Designing a Minibinder for Bacterial PurS

The target is PurS, a subunit of bacterial phosphoribosylformylglycinamidine synthase, an enzyme of purine biosynthesis.

Target sequence: MKARVLIRPKQGILDPQGKAVERALPALGFAGVSHVRVGRMVELEAEDGADLEGLCEKLLANPLVEDYEIETVPGTSSEGASATDPSSARIRPGVPGSEAG

Starting minibinder, 77 residues: SNMSFKELADEIIELLKEKYPDEIDEEELRLMERSGEVIAKKAKNEEEFEKNMYYQYGMIFEDGDEIIEEVMRKYRQ

This is the structural model for those sequences.
């Protein structure tokens, strides 16, 4: 299983990286940008049943000031070895009229 | 020392306000105060508290790390 962890500062507290970006904008010629929030993304592979929440709480995120969201990355398994053989007959799962067209 | 984490956070914020009065508006001050409150309540020990003071305030201000270090040094006396 592949997973993606999105880590962001908690709402309503200071985001120091976001503030650093905001303070740099005028000197670089940018205006009209505010409330910048900066997070990070961690991609990993784990067996089913791995304690991903424990990993986030203990290592990947700082639970005092950050929140995290764990996502499954689509297409991360060895799916290409199955149903794509061109010589395979299509298996109709209980819809007998699907060929009537 | 007899100072609580909340008192330490408040002192760090006070010193930052004194050093950088033109860089901290009302909204930023409110966010800084809320961050300090959250960290003071959740930190389990001095090491965790201090690390989060550097994380929250150290990169925003040129002398942020030094201010934090000074406050923590006074606390340890």
């Amino acid at each position: 299983m592949k997973a993606r962890v999105l880590i962001r500062p908690k709402q309503g507290i200071l985001d120091p990286q976001g503030k650093a970006v905001e303070r740099a904008l005028p000197a670089l010629g940018f205006a009209g940008v505010s409330h910048v929030r900066v997070g990070r993304m961690v991609e990993l592979e784990a067996e089913d049943g791995a304690d991903l929440e424990g990993l986030c709480e203990k290592l990947l995120a700082n639970p005092l000031v950050e929140d995290y969201e764990i996502e499954t990355v689509p297409g991360t398994s060895s799916e290409g070895a199955s149903a794509t053989d061109p010589s395979s007959a299509r298996i109709r799962p209980g819809v007998p009229g699907s060929e009537a067209g | 020392s007899n100072m609580s984490f909340k008192e330490l956070a408040d002192e760090i914020i006070e010193l930052l306000k004194e050093k950088y009065p033109d860089e901290i508006d009302e909204e930023e001050l409110r966010l800084m105060e809320r961050s300090g409150e959250v960290i003071a309540k959740k930190a389990k020990n001095e090491e965790e508290f201090e690390k989060n003071m550097y994380y929250q305030y150290g990169m925003i201000f040129e002398d942020g790390d030094e201010i934090i270090e000074e406050v923590m040094r006074k606390y340890r006396q």

The site centers on nonpolar target residues: I13 and L14 in one loop, L64 and V65 in another, and P16 in a helix. Polar and charged side chains, including K10, K19, R23, N62 and E66, accompany them. The binder meets this surface mainly with its second and third helices.

All structures and outcomes described here are predictions from a model, and none has been checked by experiment. Each mutant is made from and compared with the current lead, the best design so far, which is initially the starting design.

1. E48W replaces a glutamate in binder helix 3 that rests against target L64. The mutant comes out far behind in the prediction and is dropped. The model cannot place it reliably on the target, so the cause is uncertain, though the indole may be too bulky here.

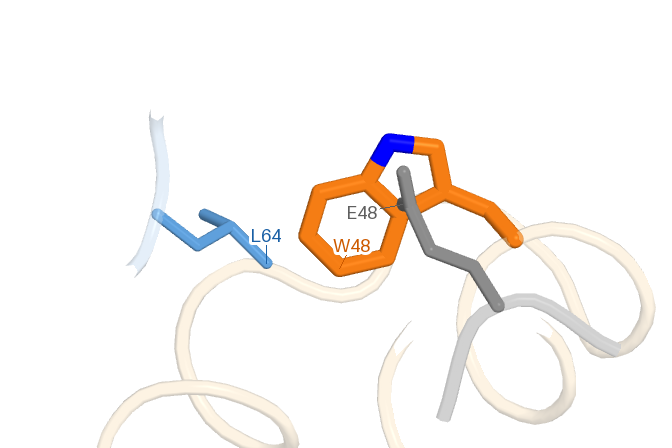
E48W beside target L64, with the old side chain in gray, the new one in orange and the target's residues in blue. In every panel, a dashed line is a polar contact in that particular model; the text goes by what most predictions agree on, which may be fewer bonds.

2. L31V and Q56Y are made together. Binder L31, in helix 2, touches target G12, I13 and L14, while Q56, in helix 3, hydrogen bonds to the target's L14 backbone. The pair is inferior by the score and is not kept. No dependable complex emerges, and neither substitution can be singled out.

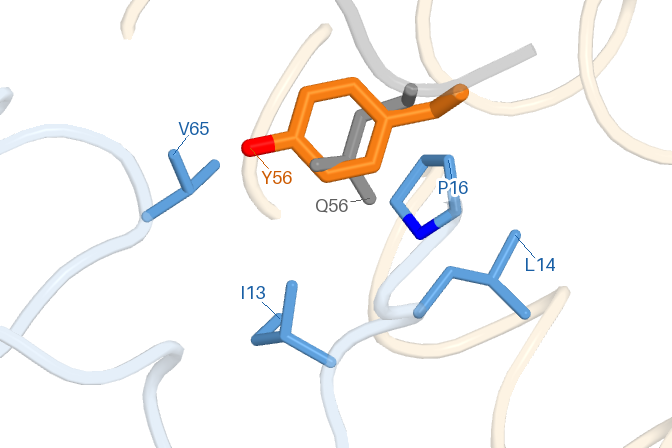
Q56Y with target I13, L14, P16 and V65.

3. F61Y adds a hydroxyl to a binder loop residue that only grazes target R23. The prediction is essentially unchanged, and the current lead stands. Tyrosine lies more fully against that arginine, to no evident advantage.

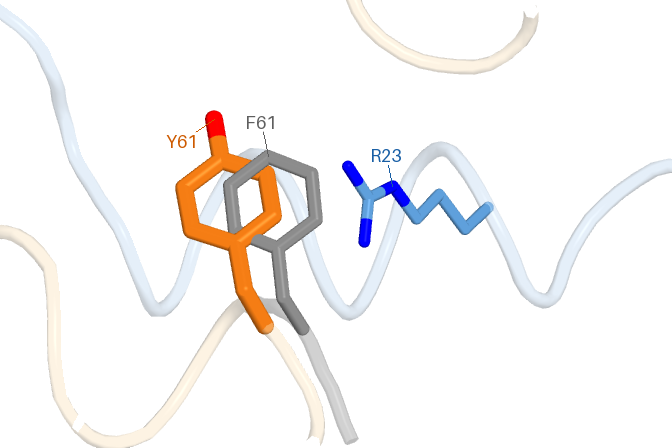
F61Y next to target R23.

4. Q56M exchanges the binder glutamine that hydrogen bonds to the backbone of target L14 for methionine. This mutant is far superior by the score and becomes the current lead. Methionine settles against target L14, P16 and V65, and binder S35 and V38 gain contact with target I13. Burying a flexible, nonpolar chain probably outweighs the lost hydrogen bond and other losses, including the bond from binder Y55 to target E66.

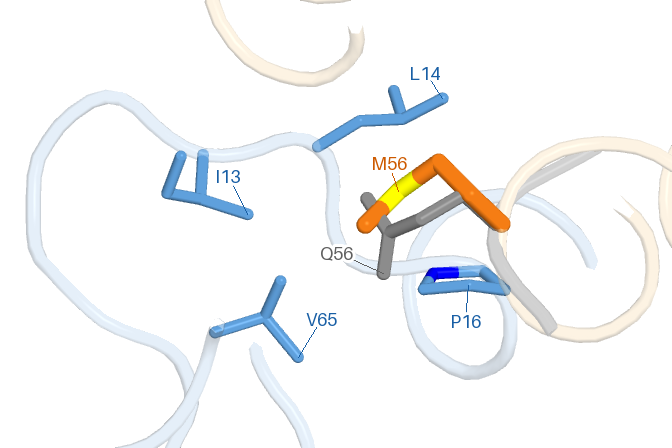
Q56M among target I13, L14, P16 and V65, with the old binder laid onto the new pose.

5. Y55M removes a helix 3 ring that touches target P16 and V65, while F61K alters the loop residue skimming target R23. Together they come out behind and are discarded. M55 keeps only target V65, K61 remains peripheral, and the binder loses salt bridges to target K19 and R23. Losing the ring at 55 may matter, but the two effects are not separated.

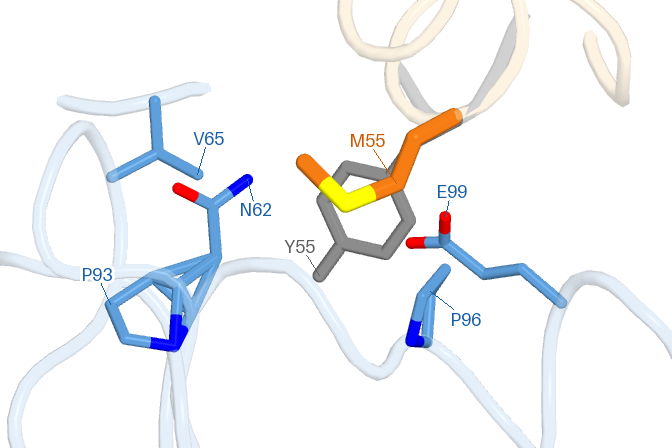
Y55M with target N62, V65, P93, P96 and E99, the old binder superimposed on the new pose.

6. I39V shortens a helix 2 side chain that contacts target V65. By the score the mutant is inferior, so isoleucine stays. Valine scarcely reaches target L64 and V65, and binder M56 loses target P16. The extra carbon of isoleucine seems to keep this region snug.

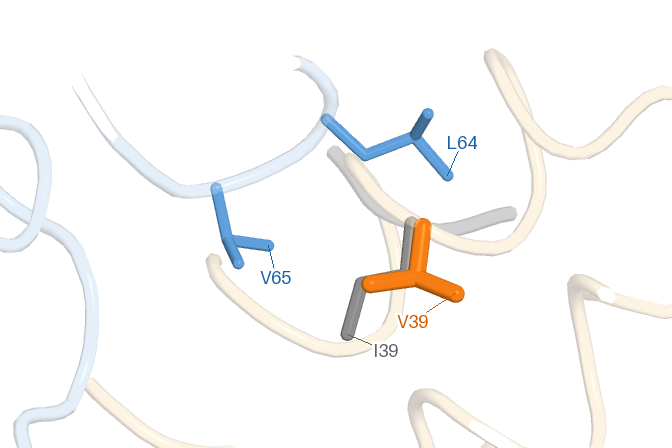
I39V opposite target L64 and V65.

7. S35V replaces a helix 2 serine that touches target I13 and hydrogen bonds to the backbone of target L14. The prediction puts it far behind, and serine is retained. There is no trustworthy pose to inspect, but valine lacks the hydroxyl, and its branched side chain may crowd the target loop.

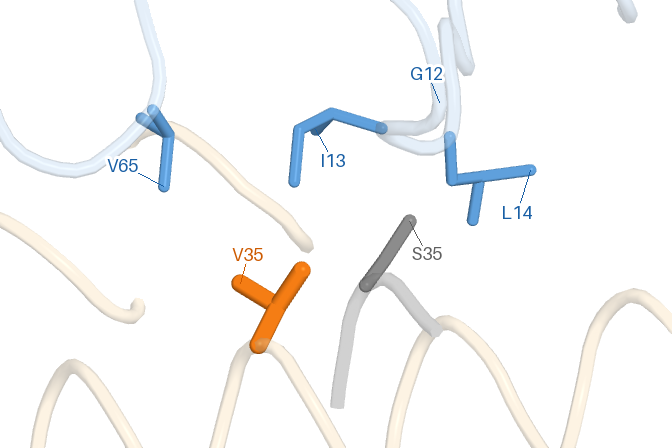
S35V with target G12, I13, L14 and V65.

8. V38L enlarges a helix 2 residue lying against target I13, and M59P replaces a helix 3 residue that has no consistent target contact in the current lead. The double mutant comes out ahead, and both substitutions are carried forward. L38 still meets target I13, P59 meets target P16, and binder L31 and M32 regain target I13 and L14, respectively. Closer nonpolar packing is a plausible cause, although neither substitution can be credited alone.

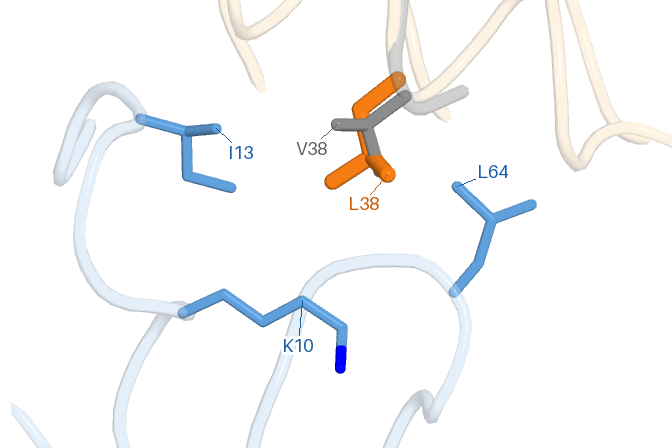
V38L near target K10, I13 and L64.

9. F61Y is now made in a background where binder F61 already leans on target R23. Mutant and current lead are about level by the score, so phenylalanine remains. Tyrosine makes the same contact, suggesting that its hydroxyl adds little.

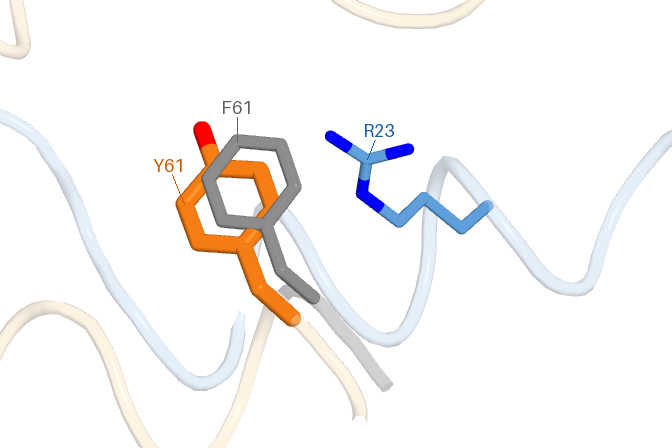
F61Y and the neighboring target R23.

10. Y55W replaces the binder tyrosine that covers target P16 and V65 and, in the current lead, hydrogen bonds to target E66. The mutant is superior by the score and takes over as the current lead. Tryptophan spans target P9, P16, V65 and E66, while binder M56 trades target V65 for I13. The broader ring apparently more than repays the lost hydrogen bond.

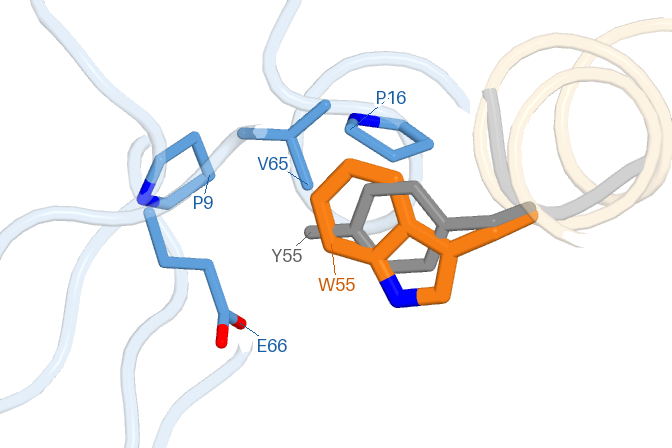
Y55W against target P9, P16, V65 and E66.

11. N52D and M56L both alter binder helix 3. N52 hydrogen bonds to target N62 and touches target L64, while M56 contacts target I13, L14 and P16. The combination falls far behind in the prediction and is set aside. D52 hardly reaches target N62, and L56 retains only target L14. Aspartate cannot donate the amide's hydrogen bond, and branched leucine may fit less well than methionine; either or both could be responsible.

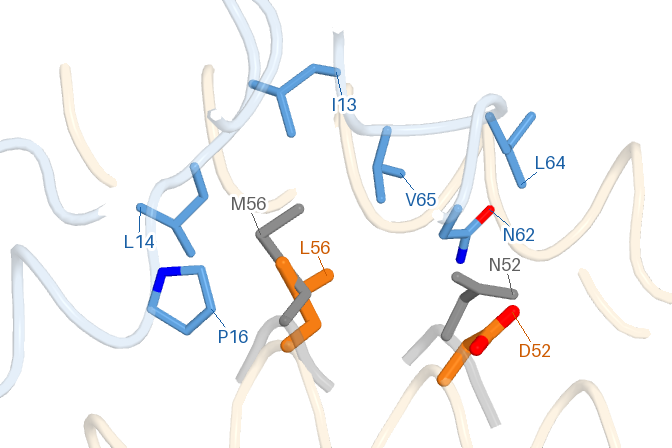
M56L and N52D with target I13, L14, P16, N62, L64 and V65.

12. E23R and A43V change binder loop residues. Binder E23 forms a salt bridge and a backbone hydrogen bond with target R23, whereas A43 just brushes target L64. This mutant is inferior by the score and is not adopted. The new arginine sits against the target's arginine, and V43 stays marginal. Charge repulsion is a likely cause, though valine may contribute, and binder I39 and N52 also lose target L64.

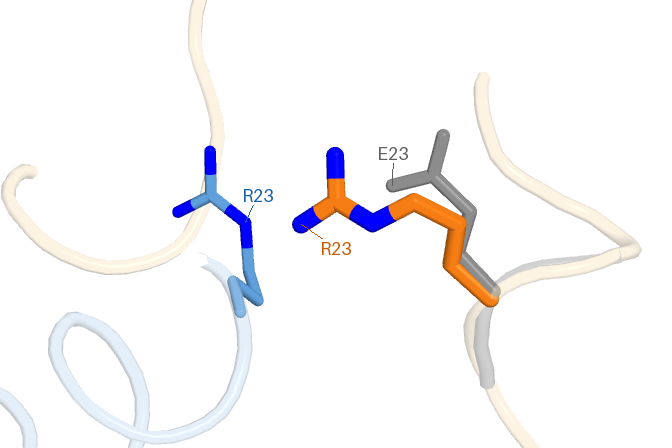
Binder E23R facing target R23, with the old binder overlaid on the new pose.

13. W55F puts a smaller ring at the binder position that spans target P9, P16, V65 and E66. It comes out behind, leaving tryptophan in place. Phenylalanine reaches only target P16 and V65, which supports the idea that the breadth of the ring matters.

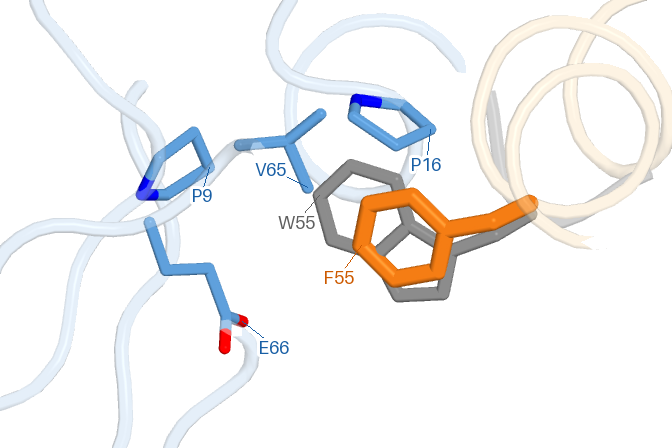
W55F with target P9, P16, V65 and E66.

14. W55M removes the indole from that same patch, and I60W enlarges a helix 3 residue touching target L14, P16, K19 and R23. The result is far inferior by the score, and the current lead is unchanged. M55 holds only target V65, W60 loses target P16, and binder E28 exchanges its salt bridge to target R23 for one to K19. Too little bulk at 55, too much at 60, or both could explain this.

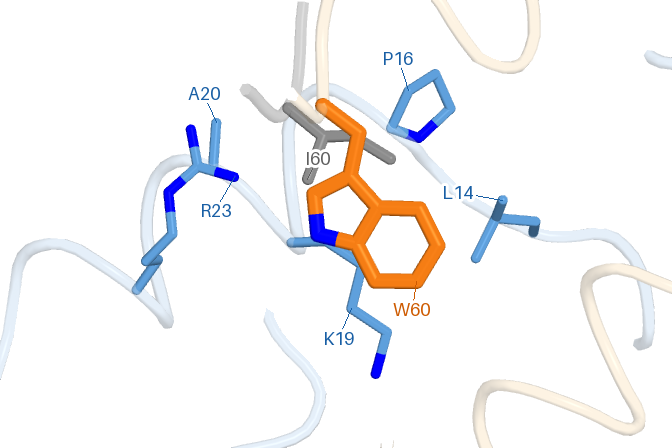
I60W beside target L14, P16, K19, A20 and R23.

15. N52K replaces the binder asparagine that hydrogen bonds to target N62 and touches target L64. In the prediction the mutant comes out far behind, so it is dropped. Lysine touches both residues but makes no hydrogen bond. With no accompanying substitution, this suggests that a short, neutral amide suits the position much better than a long, charged chain.

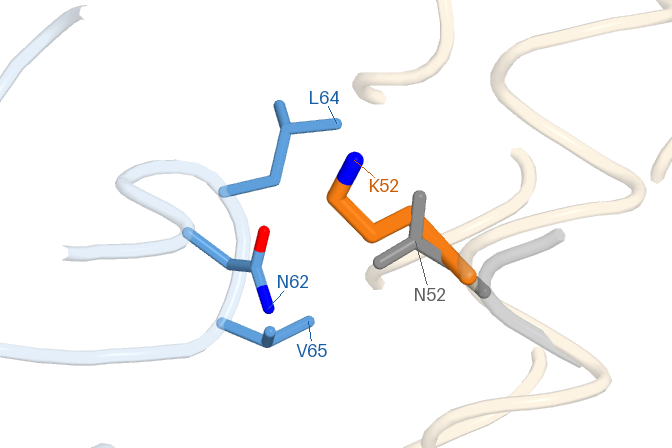
N52K near target N62, L64 and V65.

16. L31N puts a polar side chain where binder leucine contacts target G12, I13 and L14, and N52I puts a nonpolar one where asparagine bonds to target N62. The pair is far inferior by the score and is not carried forward. N31 keeps only target L14, while I52 touches target N62, L64 and V65 without hydrogen bonding. Both losses may contribute, as may the disappearance of the salt bridge from binder E28 to target R23.

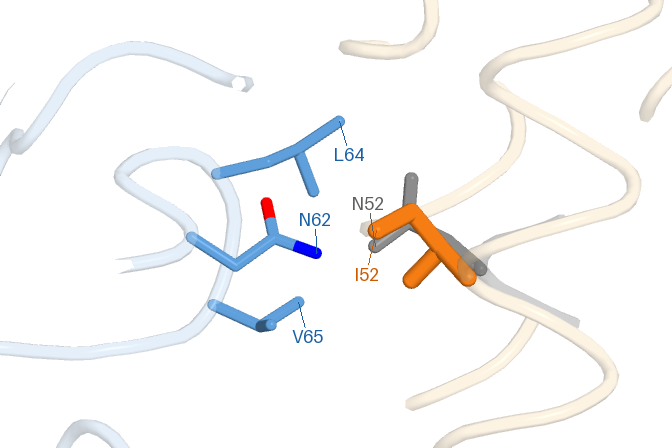
N52I with target N62, L64 and V65.

The best design overall is mutant 10, which carries V38L, Y55W, Q56M and M59P. It comes out far ahead of the starting design, and its interface is predicted with confidence.

Final sequence: SNMSFKELADEIIELLKEKYPDEIDEEELRLMERSGELIAKKAKNEEEFEKNMYWMYGPIFEDGDEIIEEVMRKYRQ

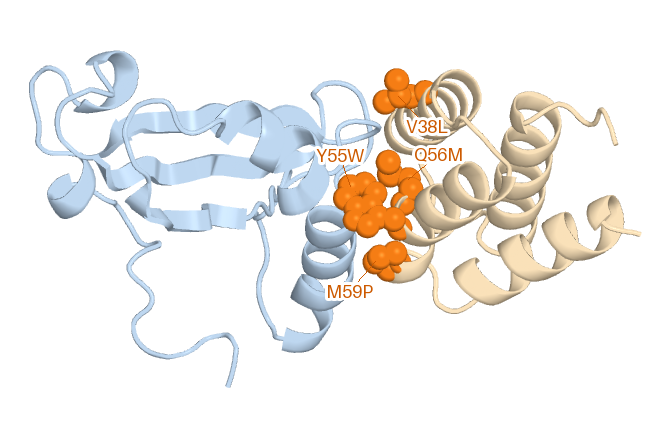
The whole final complex, with the target in pale blue, the binder in pale orange and side chains that differ from the start as orange spheres.

The predictions favor a binder that covers the nonpolar center of the site closely. The clearest evidence is for flexible methionine at binder position 56, against target I13, L14 and P16; broad tryptophan at 55, reaching target P9, P16, V65 and E66; and isoleucine over valine at 39, beside target L64 and V65. Binder L38 and P59 are supported as a pair. Binder L31 and I60 extend the nonpolar surface, although they are varied only in double mutants.

The predictions also favor keeping particular polar partners: serine at binder position 35 for the target's L14 backbone, asparagine at 52 for target N62, and probably glutamate at 23 for target R23. Phenylalanine and tyrosine serve about equally at 61. The choices to avoid are tryptophan at 48, valine at 35, a smaller side chain at 55, loss of the amide at 52 and, less certainly, a positive charge at binder position 23.